# Side-chain swaps in a minibinder against Deinococcus DinB

Target, the damage-inducible protein DinB from Deinococcus: MTQTADQTLLDVVLDSWNRNNSILLNLLQAMSEGGLEARPMEGSPSLAAQFTHMRDVRLFFVSQTAPEFAENLPVLFREEDDDWQAERDPGRIAQMLQDSANIVTKAVQSRTEAGLPLSGAHVAYDHPLLLLQHLLWHEGYHVGQMMLALKASGRTMSEEQSMPLIWDVWRREW

Starting binder, 66 residues: MKEKQSILYLASALIFSKEDNAEFFAKILKEYADKHMSDEVRDKVEELYEKGNYKEVAKLVKREAK

Here is the predicted structure of the unmutated complex.
């Protein structure tokens, strides 16, 4: 199949999305004991809450703009009586991140290939790739907060630790 | 029930955020309550929303979603 310029761009942007998700999974796997409970400051969301939030934002925007891709997901939350709790099991968080990343990919790929926007009642993207750009920005925002939370709790990642988990993901040849 | 599923994702996103898009998310949840919930629930949601208690809006709407 002859690759068009639009298909090449789609492949590159989807690759960047996968790299973004890999960074989140790398951080999760490298996290020391207590890291998921760390916070940037008193009253701010923990890392566990921020991972849960990012996954749910992914699914909210897909459910608004391409709801057929947001069906059949497992239970979103651990429920304790009347309150919701962030997911705190690293394996379940990893699965949530991988599953939601796949859902975003499918929605964006489908709409892009069909030449259709992502549009819903409260949010619209004139081009489906803008959802990926929005989510990349949003999740970079939260990674910054999470790195500060680790530092505030005495879990600062050195450059030697963070280089392969974050920055080498972007600069490596694939 | 796709609208309900979307609202549950939104409620969760708001509960676990600090304040990013809190009013925007809460407004969408209030609109859902206005459309689908009893007068008593709608009044409570409006009271919470007007006071800026956006996480409480999310908790109430999630609890009462059908």
């Amino acid at each position: 199949m002859t690759q068009t310029a639009d298909q090449t761009l789609l492949d590159v942007v989807l690759d960047s999305w996968n790299r973004n998700n890999s960074i989140l999974l790398n951080l999760l796997q490298a996290m020391s004991e207590g890291g998921l409970e760390a916070r940037p400051m008193e009253g701010s969301p923990s890392l566990a809450a921020q991972f849960t939030h990012m996954r749910d934002v992914r699914l909210f925007f897909v459910s608004q703009t391409a709801p057929e891709f947001a069906e059949n997901l497992p239970v979103l939350f651990r429920e304790e009586d009347d309150d919701w709790q962030a997911e705190r099991d690293p394996g379940r968080i990893a699965q949530m991140l991988q599953d939601s990343a796949n859902i975003v990919t499918k929605a964006v790929q489908s709409r892009t290939e069909a030449g259709l926007p992502l549009s819903g009642a409260h949010v619209a993207y004139d081009h489906p790739l803008l959802l990926l750009q929005h989510l990349l920005w949003h999740e970079g925002y939260h990674v910054g907060q999470m790195m500060l939370a680790l530092k505030a709790s005495g879990r600062t990642m050195s450059e030697e630790q963070s280089m392969p988990l974050i920055w080498d993901v972007w600069r490596r040849e694939w | 029930m796709k609208e309900k599923q979307s609202i549950l994702y939104l409620a969760s996103a708001l509960i676990f955020s600090k304040e990013d898009n809190a009013e925007f998310f809460a407004k969408i949840l209030k609109e859902y309550a206005d459309k689908h919930m009893s007068d008593e629930v709608r009044d409570k949601v409006e009271e919470l929303y007007e006071k800026g208690n956006y996480k409480e809006v999310a908790k109430l709407v999630k609890r009462e979603a059908k």

The site centred on a helical stretch of the target from Ala49 to Gln64, which carried both polar side chains (His53, Asp56, Ser63, Gln64) and hydrophobic ones (Leu59, Phe60). Nearby lay the target's Leu73, Val75, Phe77, Trp84 and His122. The binder laid its first helix across this surface, with further contacts from its second and fourth helices.

All structures and outcomes here were computed, and none was confirmed by experiment. Each variant was made from, and compared with, the best design up to that point, called the parent.

## Phe16Thr

The predicted interface for Phe16Thr was about equal to that of the parent, which was retained. At the end of the binder's first helix, Phe16 had reached the target's Ala49, Thr52, His53, Trp84, Gln85 and Ala86. Threonine touched only Thr52 and His53, so the ring's broad reach apparently brought little net benefit.

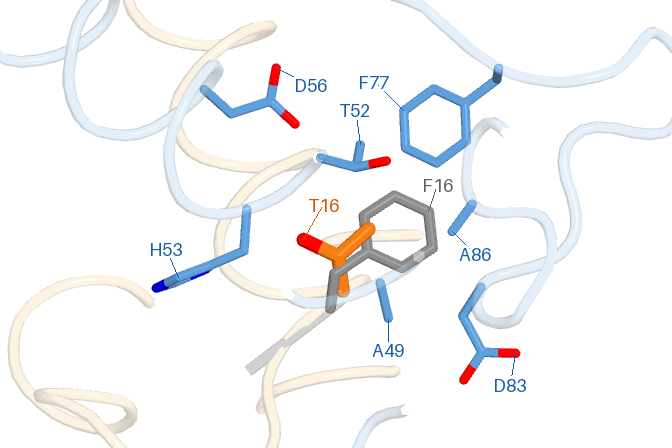
Phe16Thr near target Ala49, Thr52 and His53, with the old side chain gray, the new one orange and target residues blue. Only one of the repeated predictions is pictured each time, with dashes for its possible hydrogen bonds; a bond that most other predictions lack is treated as absent in the text.

## Tyr9Glu

With Tyr9Glu in place, the binder was predicted to bind far more loosely. Tyr9, in the first helix, had rested against target Leu59, Phe60, Ser63 and Leu73 and hydrogen-bonded to the Ala70 backbone. Glutamate kept Leu59 and bonded to Ser63 but gave up the rest. A charged group was probably a poor substitute for a ring on this largely hydrophobic patch.

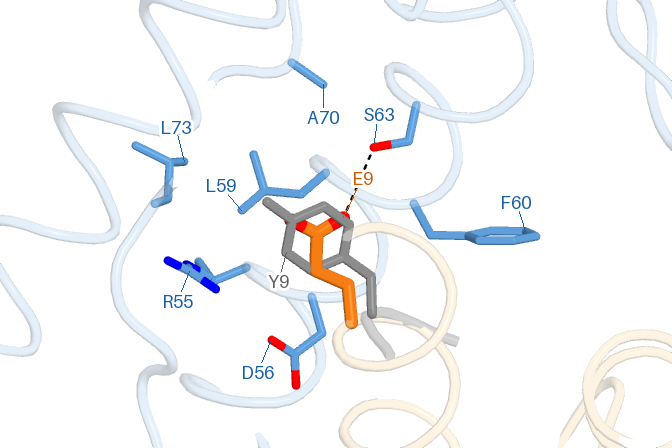
Tyr9Glu among target Leu59, Phe60, Ser63 and Leu73.

## Lys2Phe + Ser6Asp

Lys2Phe + Ser6Asp sharply lowered the expected affinity, and the variant could not be placed reliably on the target. In the parent, Lys2 near the binder's N-terminus formed a salt bridge with target Glu71, and Ser6 hydrogen-bonded to target Ser63 and Gln64. Phenylalanine cannot form that bridge, and aspartate put a charge beside neutral partners, but the two effects could not be separated.

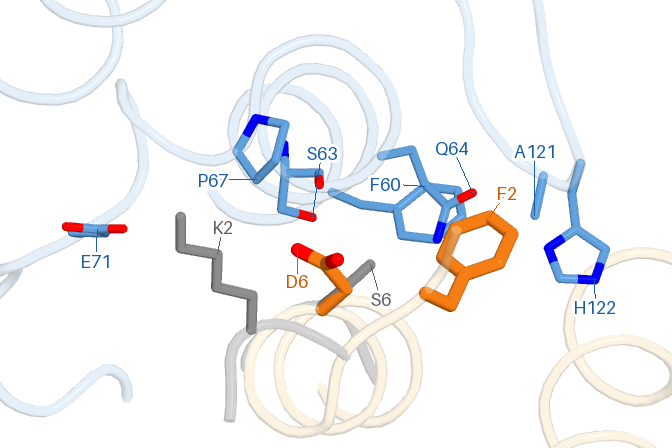
Lys2Phe + Ser6Asp laid onto the parent's pose, near target Ser63, Gln64 and Glu71.

## Ser6Asn + Tyr9Phe

The modelled interface for Ser6Asn + Tyr9Phe roughly matched the parent's, and neither swap was kept. Asn6 preserved the hydrogen bonds to target Ser63 and Gln64 and added one to the Phe60 backbone. Phe9 lost the hydroxyl's bond but still covered target Leu59, Phe60 and Leu73. This suggested that the ring mattered more than the hydroxyl, although Asn6 may have offset a loss.

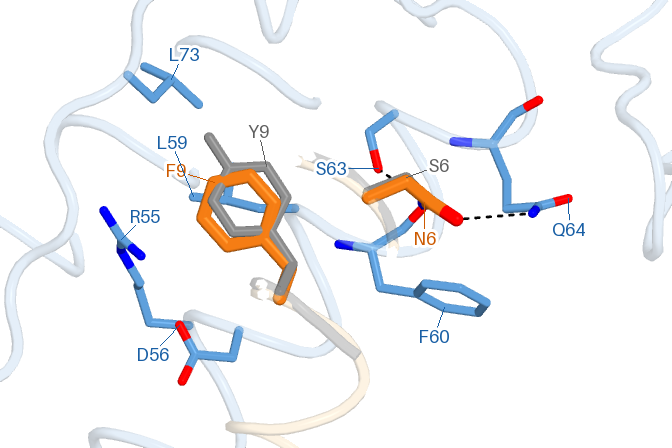
Ser6Asn + Tyr9Phe beside target Leu59, Phe60, Ser63, Gln64 and Leu73.

## Leu10Asn + Lys66Gln

Carrying Leu10Asn + Lys66Gln, the binder was predicted to bind more tightly, and this variant became the parent. Asn10 in the first helix leaned on target Phe60, as leucine had. The C-terminal Gln66 only grazed target Glu79 and Trp84, where lysine had made no lasting contact.

Elsewhere, binder Phe24 gained contact with target Phe60 and Phe61, and binder Ala13 with target Val57. The benefit may have come from this resettling, but neither swap could be credited alone.

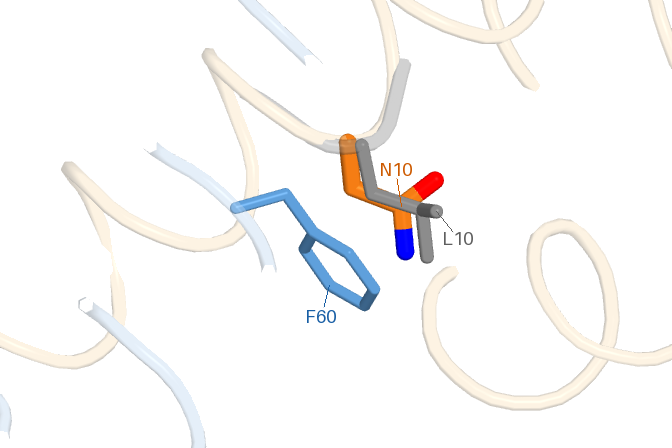
Leu10Asn next to target Phe60.

## Asn10Gly

Asn10Gly greatly reduced the computed affinity. Glycine hardly reached target Phe60, and the binder shifted: its Leu14 moved onto target Asp56, Val57 and Phe60, while its Tyr9 came off Leu59 and Phe60. Since both leucine and asparagine had served here, the position seemed to need a side chain to brace against Phe60. Glycine's flexibility may also have weakened the helix.

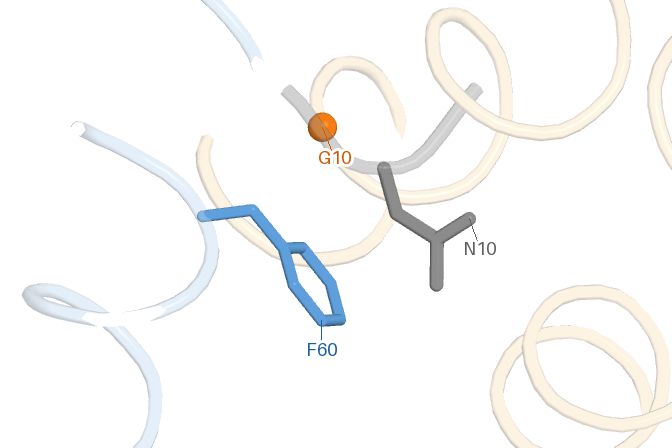
Asn10Gly next to target Phe60.

## Ser6Ala + Lys62Met

For Ser6Ala + Lys62Met, the predicted interface was about level with the parent's, so the parent stayed. Ala6 gave up the hydrogen bonds to target Ser63 and Gln64. In the fourth helix, Met62 added target Phe77 to the Trp84 contact that lysine had made. Binder Lys2 lost its salt bridge, while binder Lys59 and Arg63 formed new ones with target Asp83 and Glu79. Gains and losses may have cancelled, but the Ser6 bonds did not look indispensable.

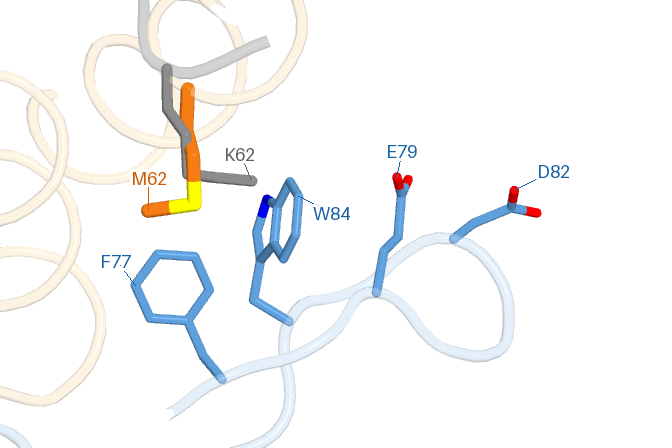
Lys62Met near target Phe77, Glu79 and Trp84.

## Ser6Thr + Tyr9Phe + Lys62Pro

With Ser6Thr + Tyr9Phe + Lys62Pro, predicted binding became much looser, and no dependable binding mode emerged. The original residues had engaged target Ser63 and Gln64, Leu59 and Phe60, and Trp84, respectively. Phe9 had been tolerated in an earlier pair. Proline, which breaks backbone hydrogen bonding in a helix, was the likeliest cause, although branched Thr6 could have contributed.

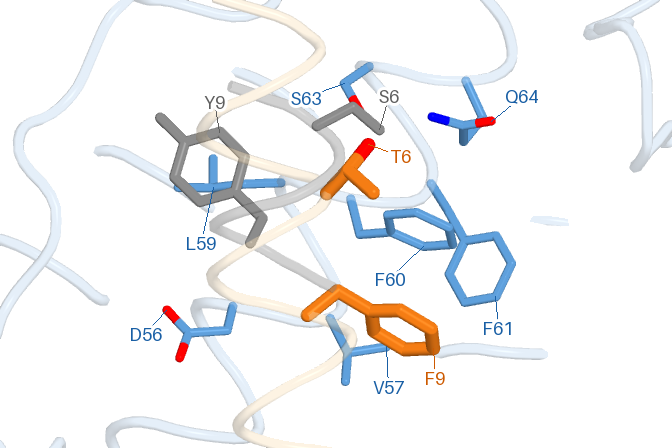
Ser6Thr and Tyr9Phe near target Leu59, Phe60, Ser63 and Gln64.

## Ile28Val + Asp34Ile + Lys62Phe

Ile28Val + Asp34Ile + Lys62Phe raised the expected affinity, and all three swaps were carried forward. In the second helix, Val28 kept isoleucine's contacts with target Phe60 and His122, and position 34 made no stable target contact before or after. Phe62 spread over target Val75, Phe77 and Trp84, where lysine had met only Trp84, and binder Arg63 gained a salt bridge to target Glu79. An aromatic ring on this hydrophobic cluster was a plausible source of the gain, but it was not tested alone.

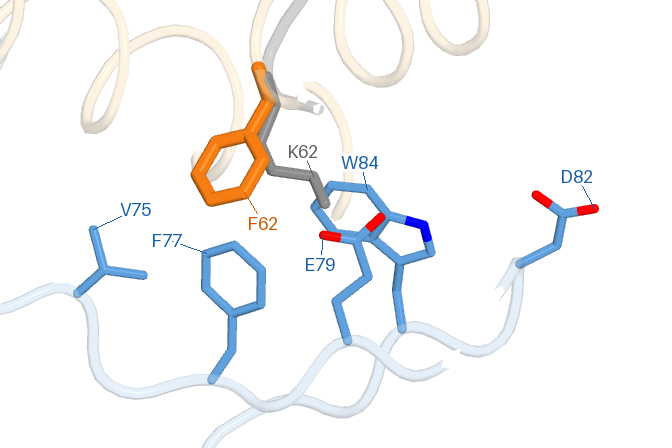
Lys62Phe among target Val75, Phe77, Glu79 and Trp84.

## Leu8His + Phe16Val

The computed interface for Leu8His + Phe16Val was far poorer than the parent's, with the binder's position left uncertain. Leu8 in the first helix had only brushed target Val75, while Phe16 had spanned a surface including target Ala49, Phe77 and Trp84. Similarly sized threonine had been tolerated at 16, so losing the ring seemed an insufficient explanation. A polar histidine near Val75 may have mattered, but the contacts did not settle it.

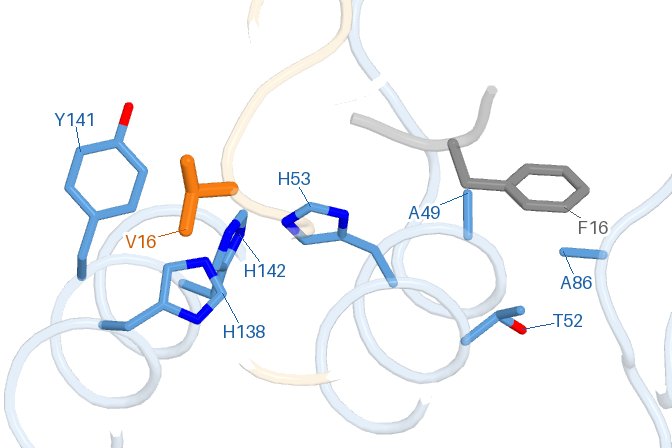
Phe16Val laid onto the parent's pose, near target Ala49, Thr52 and His53.

## Ser17Ile

Given Ser17Ile, the binder was predicted to bind more loosely. Ser17, in the loop after the first helix, had lightly touched target Pro45 and His53. Isoleucine pressed against both, as well as Gln50 and His142, and binder Glu19 gained hydrogen bonds to the two histidines.

However, binder Ser12, Ala13 and Lys18 lost packing against target Asp56, Val57 and Pro45, respectively. The bulky side chain may have wedged into a mostly polar corner at its neighbours' expense.

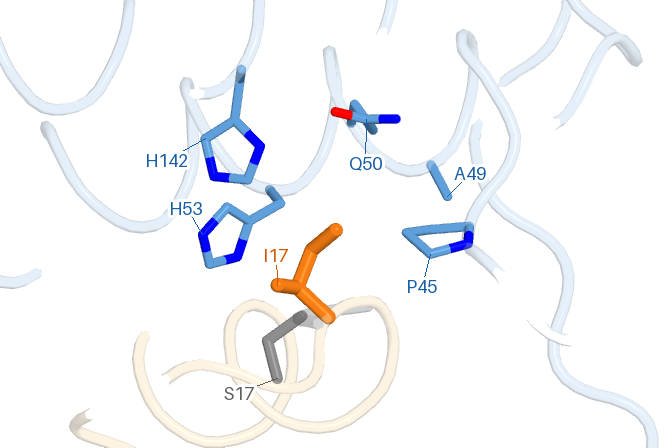
Ser17Ile among target Pro45, Gln50, His53 and His142.

## Ser12Gly + Phe62Leu

Ser12Gly + Phe62Leu cut the modelled affinity steeply and left no trustworthy complex. Ser12 in the first helix had hydrogen-bonded to target Asp56 and touched Phe77, and Phe62 had covered target Val75, Phe77 and Trp84. Lysine and methionine had both been workable at 62, so suspicion fell more on Gly12, which removed a hydroxyl and may have loosened the helix.

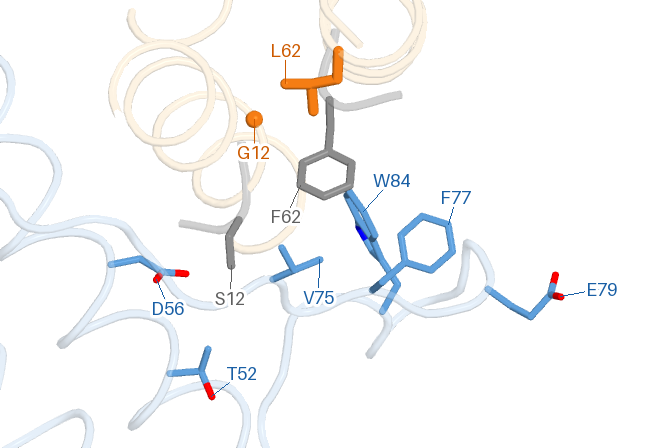
Ser12Gly + Phe62Leu near target Asp56, Val75, Phe77 and Trp84.

## Tyr9Arg

The predicted interface for Tyr9Arg fell far below the parent's. Arginine kept target Leu59 and hydrogen-bonded to the backbone of Glu71 and Leu73. However, it lost tyrosine's packing against Phe60 and Leu73 and brought a positive charge close to target Arg55. Both charges had now fared badly here, which pointed to lost aromatic packing as the shared cause, with repulsion perhaps adding to it.

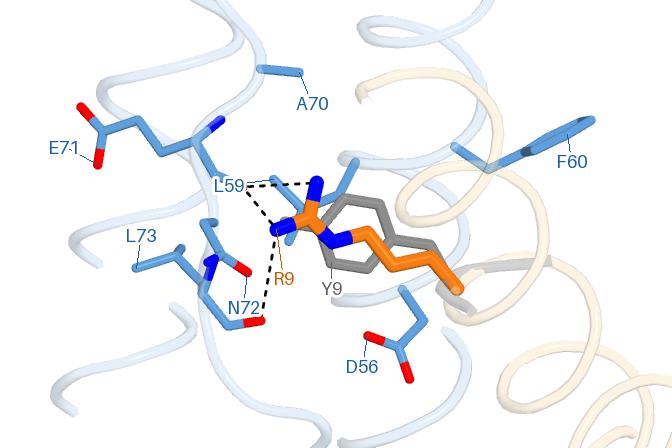
Tyr9Arg among target Leu59, Phe60, Glu71 and Leu73.

## Ala13Tyr + Lys18Arg + Glu31Val

Once Ala13Tyr + Lys18Arg + Glu31Val was introduced, expected binding was far weaker, and the binder found no reliable seat. Ala13 had sat against target Asp56 and Val57, with its backbone bonded to His53. Lys18 in the loop had touched target Pro45 and Gln145, and Glu31 in the second helix had bonded to target His122. Tyrosine probably lacked room where a methyl group had fitted, though the other swaps could have shared the blame.

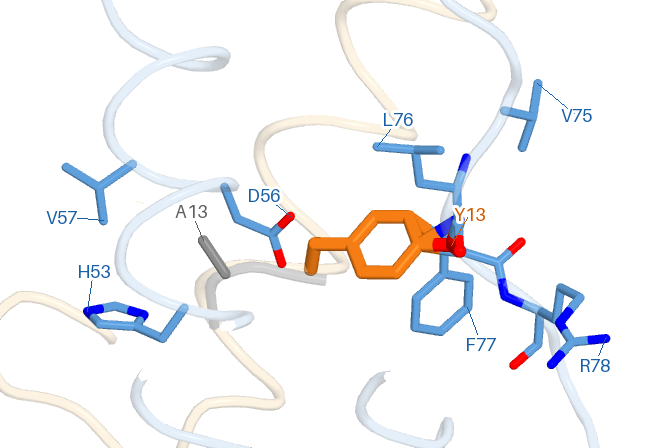
Ala13Tyr near target His53, Asp56 and Val57.

## Phe16Ala

Phe16Ala increased the predicted affinity, and the variant became the parent. Alanine kept target Ala49 and Phe77 and picked up His53, giving up Thr52, Trp84, Gln85 and Ala86. Binder Tyr9, Ile15 and Ser17 gained contact with target Val75, Phe77 and Pro45, respectively, while binder Ser12, Ala13 and Lys18 each lost some packing.

A small, helix-favouring residue may have let the first helix settle better. Threonine and valine, both branched near the backbone and less suited to helices, had brought no gain in earlier parents.

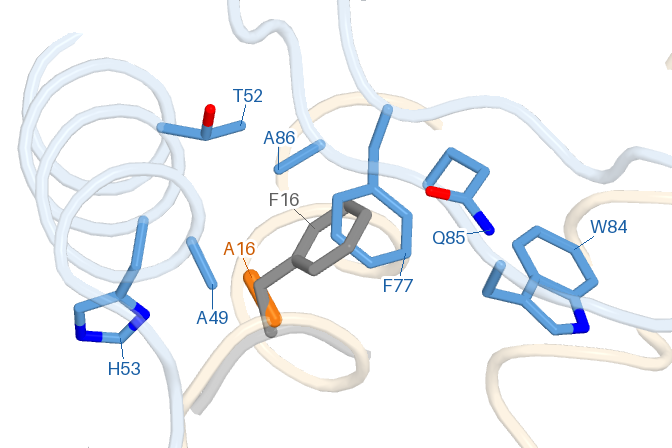
Phe16Ala among target Ala49, His53, Phe77 and Trp84.

## Ser17Ile + Phe25Tyr

The modelled interface for Ser17Ile + Phe25Tyr was poorer than the parent's. Ile17 again added target Gln50 and His142 to serine's contacts, and binder Ser12 again lost packing against target Asp56. In the second helix, Tyr25 lay on target Phe60 and Phe61 as phenylalanine had. The resemblance to the single swap suggested that Ile17 was the main cause.

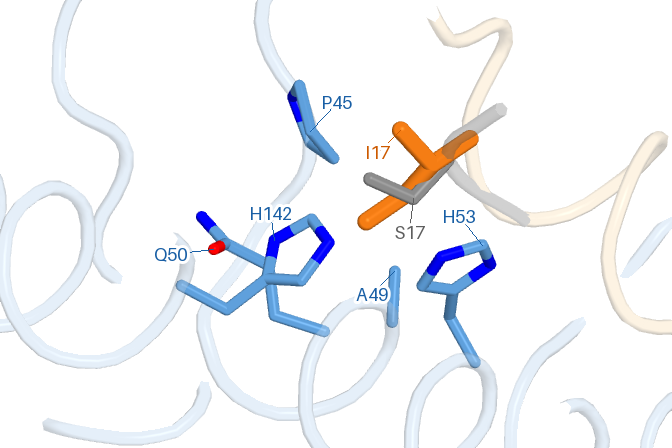
Ser17Ile beside target Pro45, Gln50, His53 and His142.

## Lys2Tyr + Phe25Tyr + Lys59Leu

With Lys2Tyr + Phe25Tyr + Lys59Leu, the binder was predicted to hold much more loosely, and its placement was unresolved. Lys2 had no persistent target contact in this parent, Phe25 lay on target Phe60 and Phe61, and Lys59 in the fourth helix touched target Trp84. Tyr25 had been compatible with a bound pose before, and these contacts did not explain so large a drop.

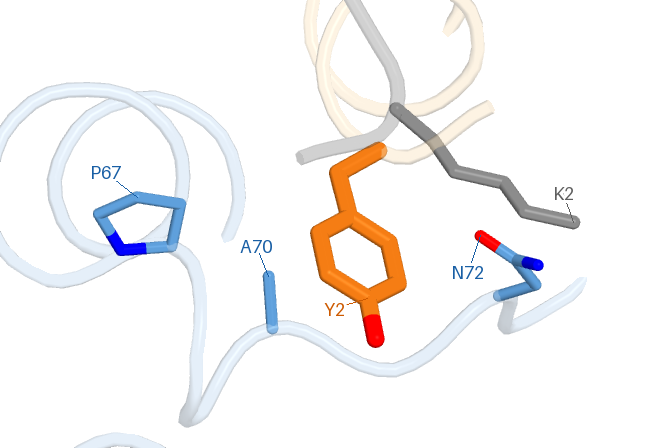
Lys2Tyr laid onto the parent's pose, near target Pro67, Ala70 and Asn72.

## The best design

The Phe16Ala variant was the best overall: MKEKQSILYNASALIASKEDNAEFFAKVLKEYAIKHMSDEVRDKVEELYEKGNYKEVAKLVFREAQ

It differed from the start by Leu10Asn + Phe16Ala + Ile28Val + Asp34Ile + Lys62Phe + Lys66Gln. Its interface was modelled with confidence, and its predicted binding was far better than that of the starting binder.

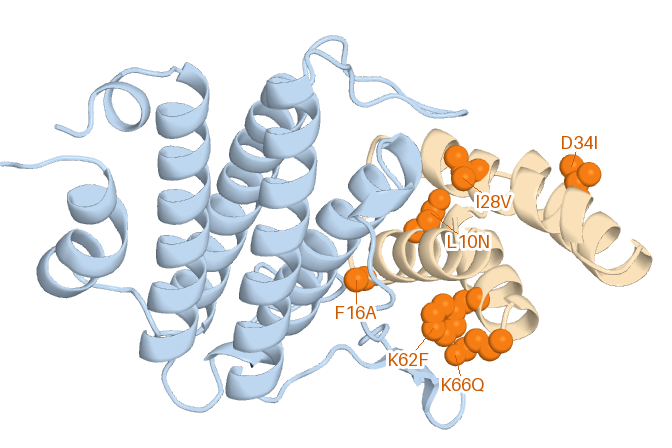
The whole final complex, with the target pale blue, the binder pale orange and the side chains that differ from the start as orange spheres.

## What this target wants from a binder

The predictions favoured a first helix with an aromatic ring at binder position 9, covering target Leu59, Phe60 and Leu73, and a side chain at 10 to rest against Phe60. Further along, they favoured small residues facing target His53 and Asp56. The evidence was direct for Ala16 and Ser17, and came from combined swaps for the hydrogen-bonding Ser12 and the close-fitting Ala13. Position 6 accepted serine, asparagine or alanine.

Two hydrophobic groups supported that helix in the best model. Binder Phe24, Phe25 and Val28 gathered around target Phe60. Binder Ile15, Lys59 and Phe62 met target Trp84 and its neighbours, with binder Arg63 pairing with target Glu79 alongside.

The predictions argued against either charge at 9, glycine at 10 and isoleucine at 17, and less certainly against glycine at 12, bulk at 13 and proline at 62. Extra contact was not a benefit in itself: enlarging position 17 lowered the predicted affinity, while trimming position 16 to alanine raised it.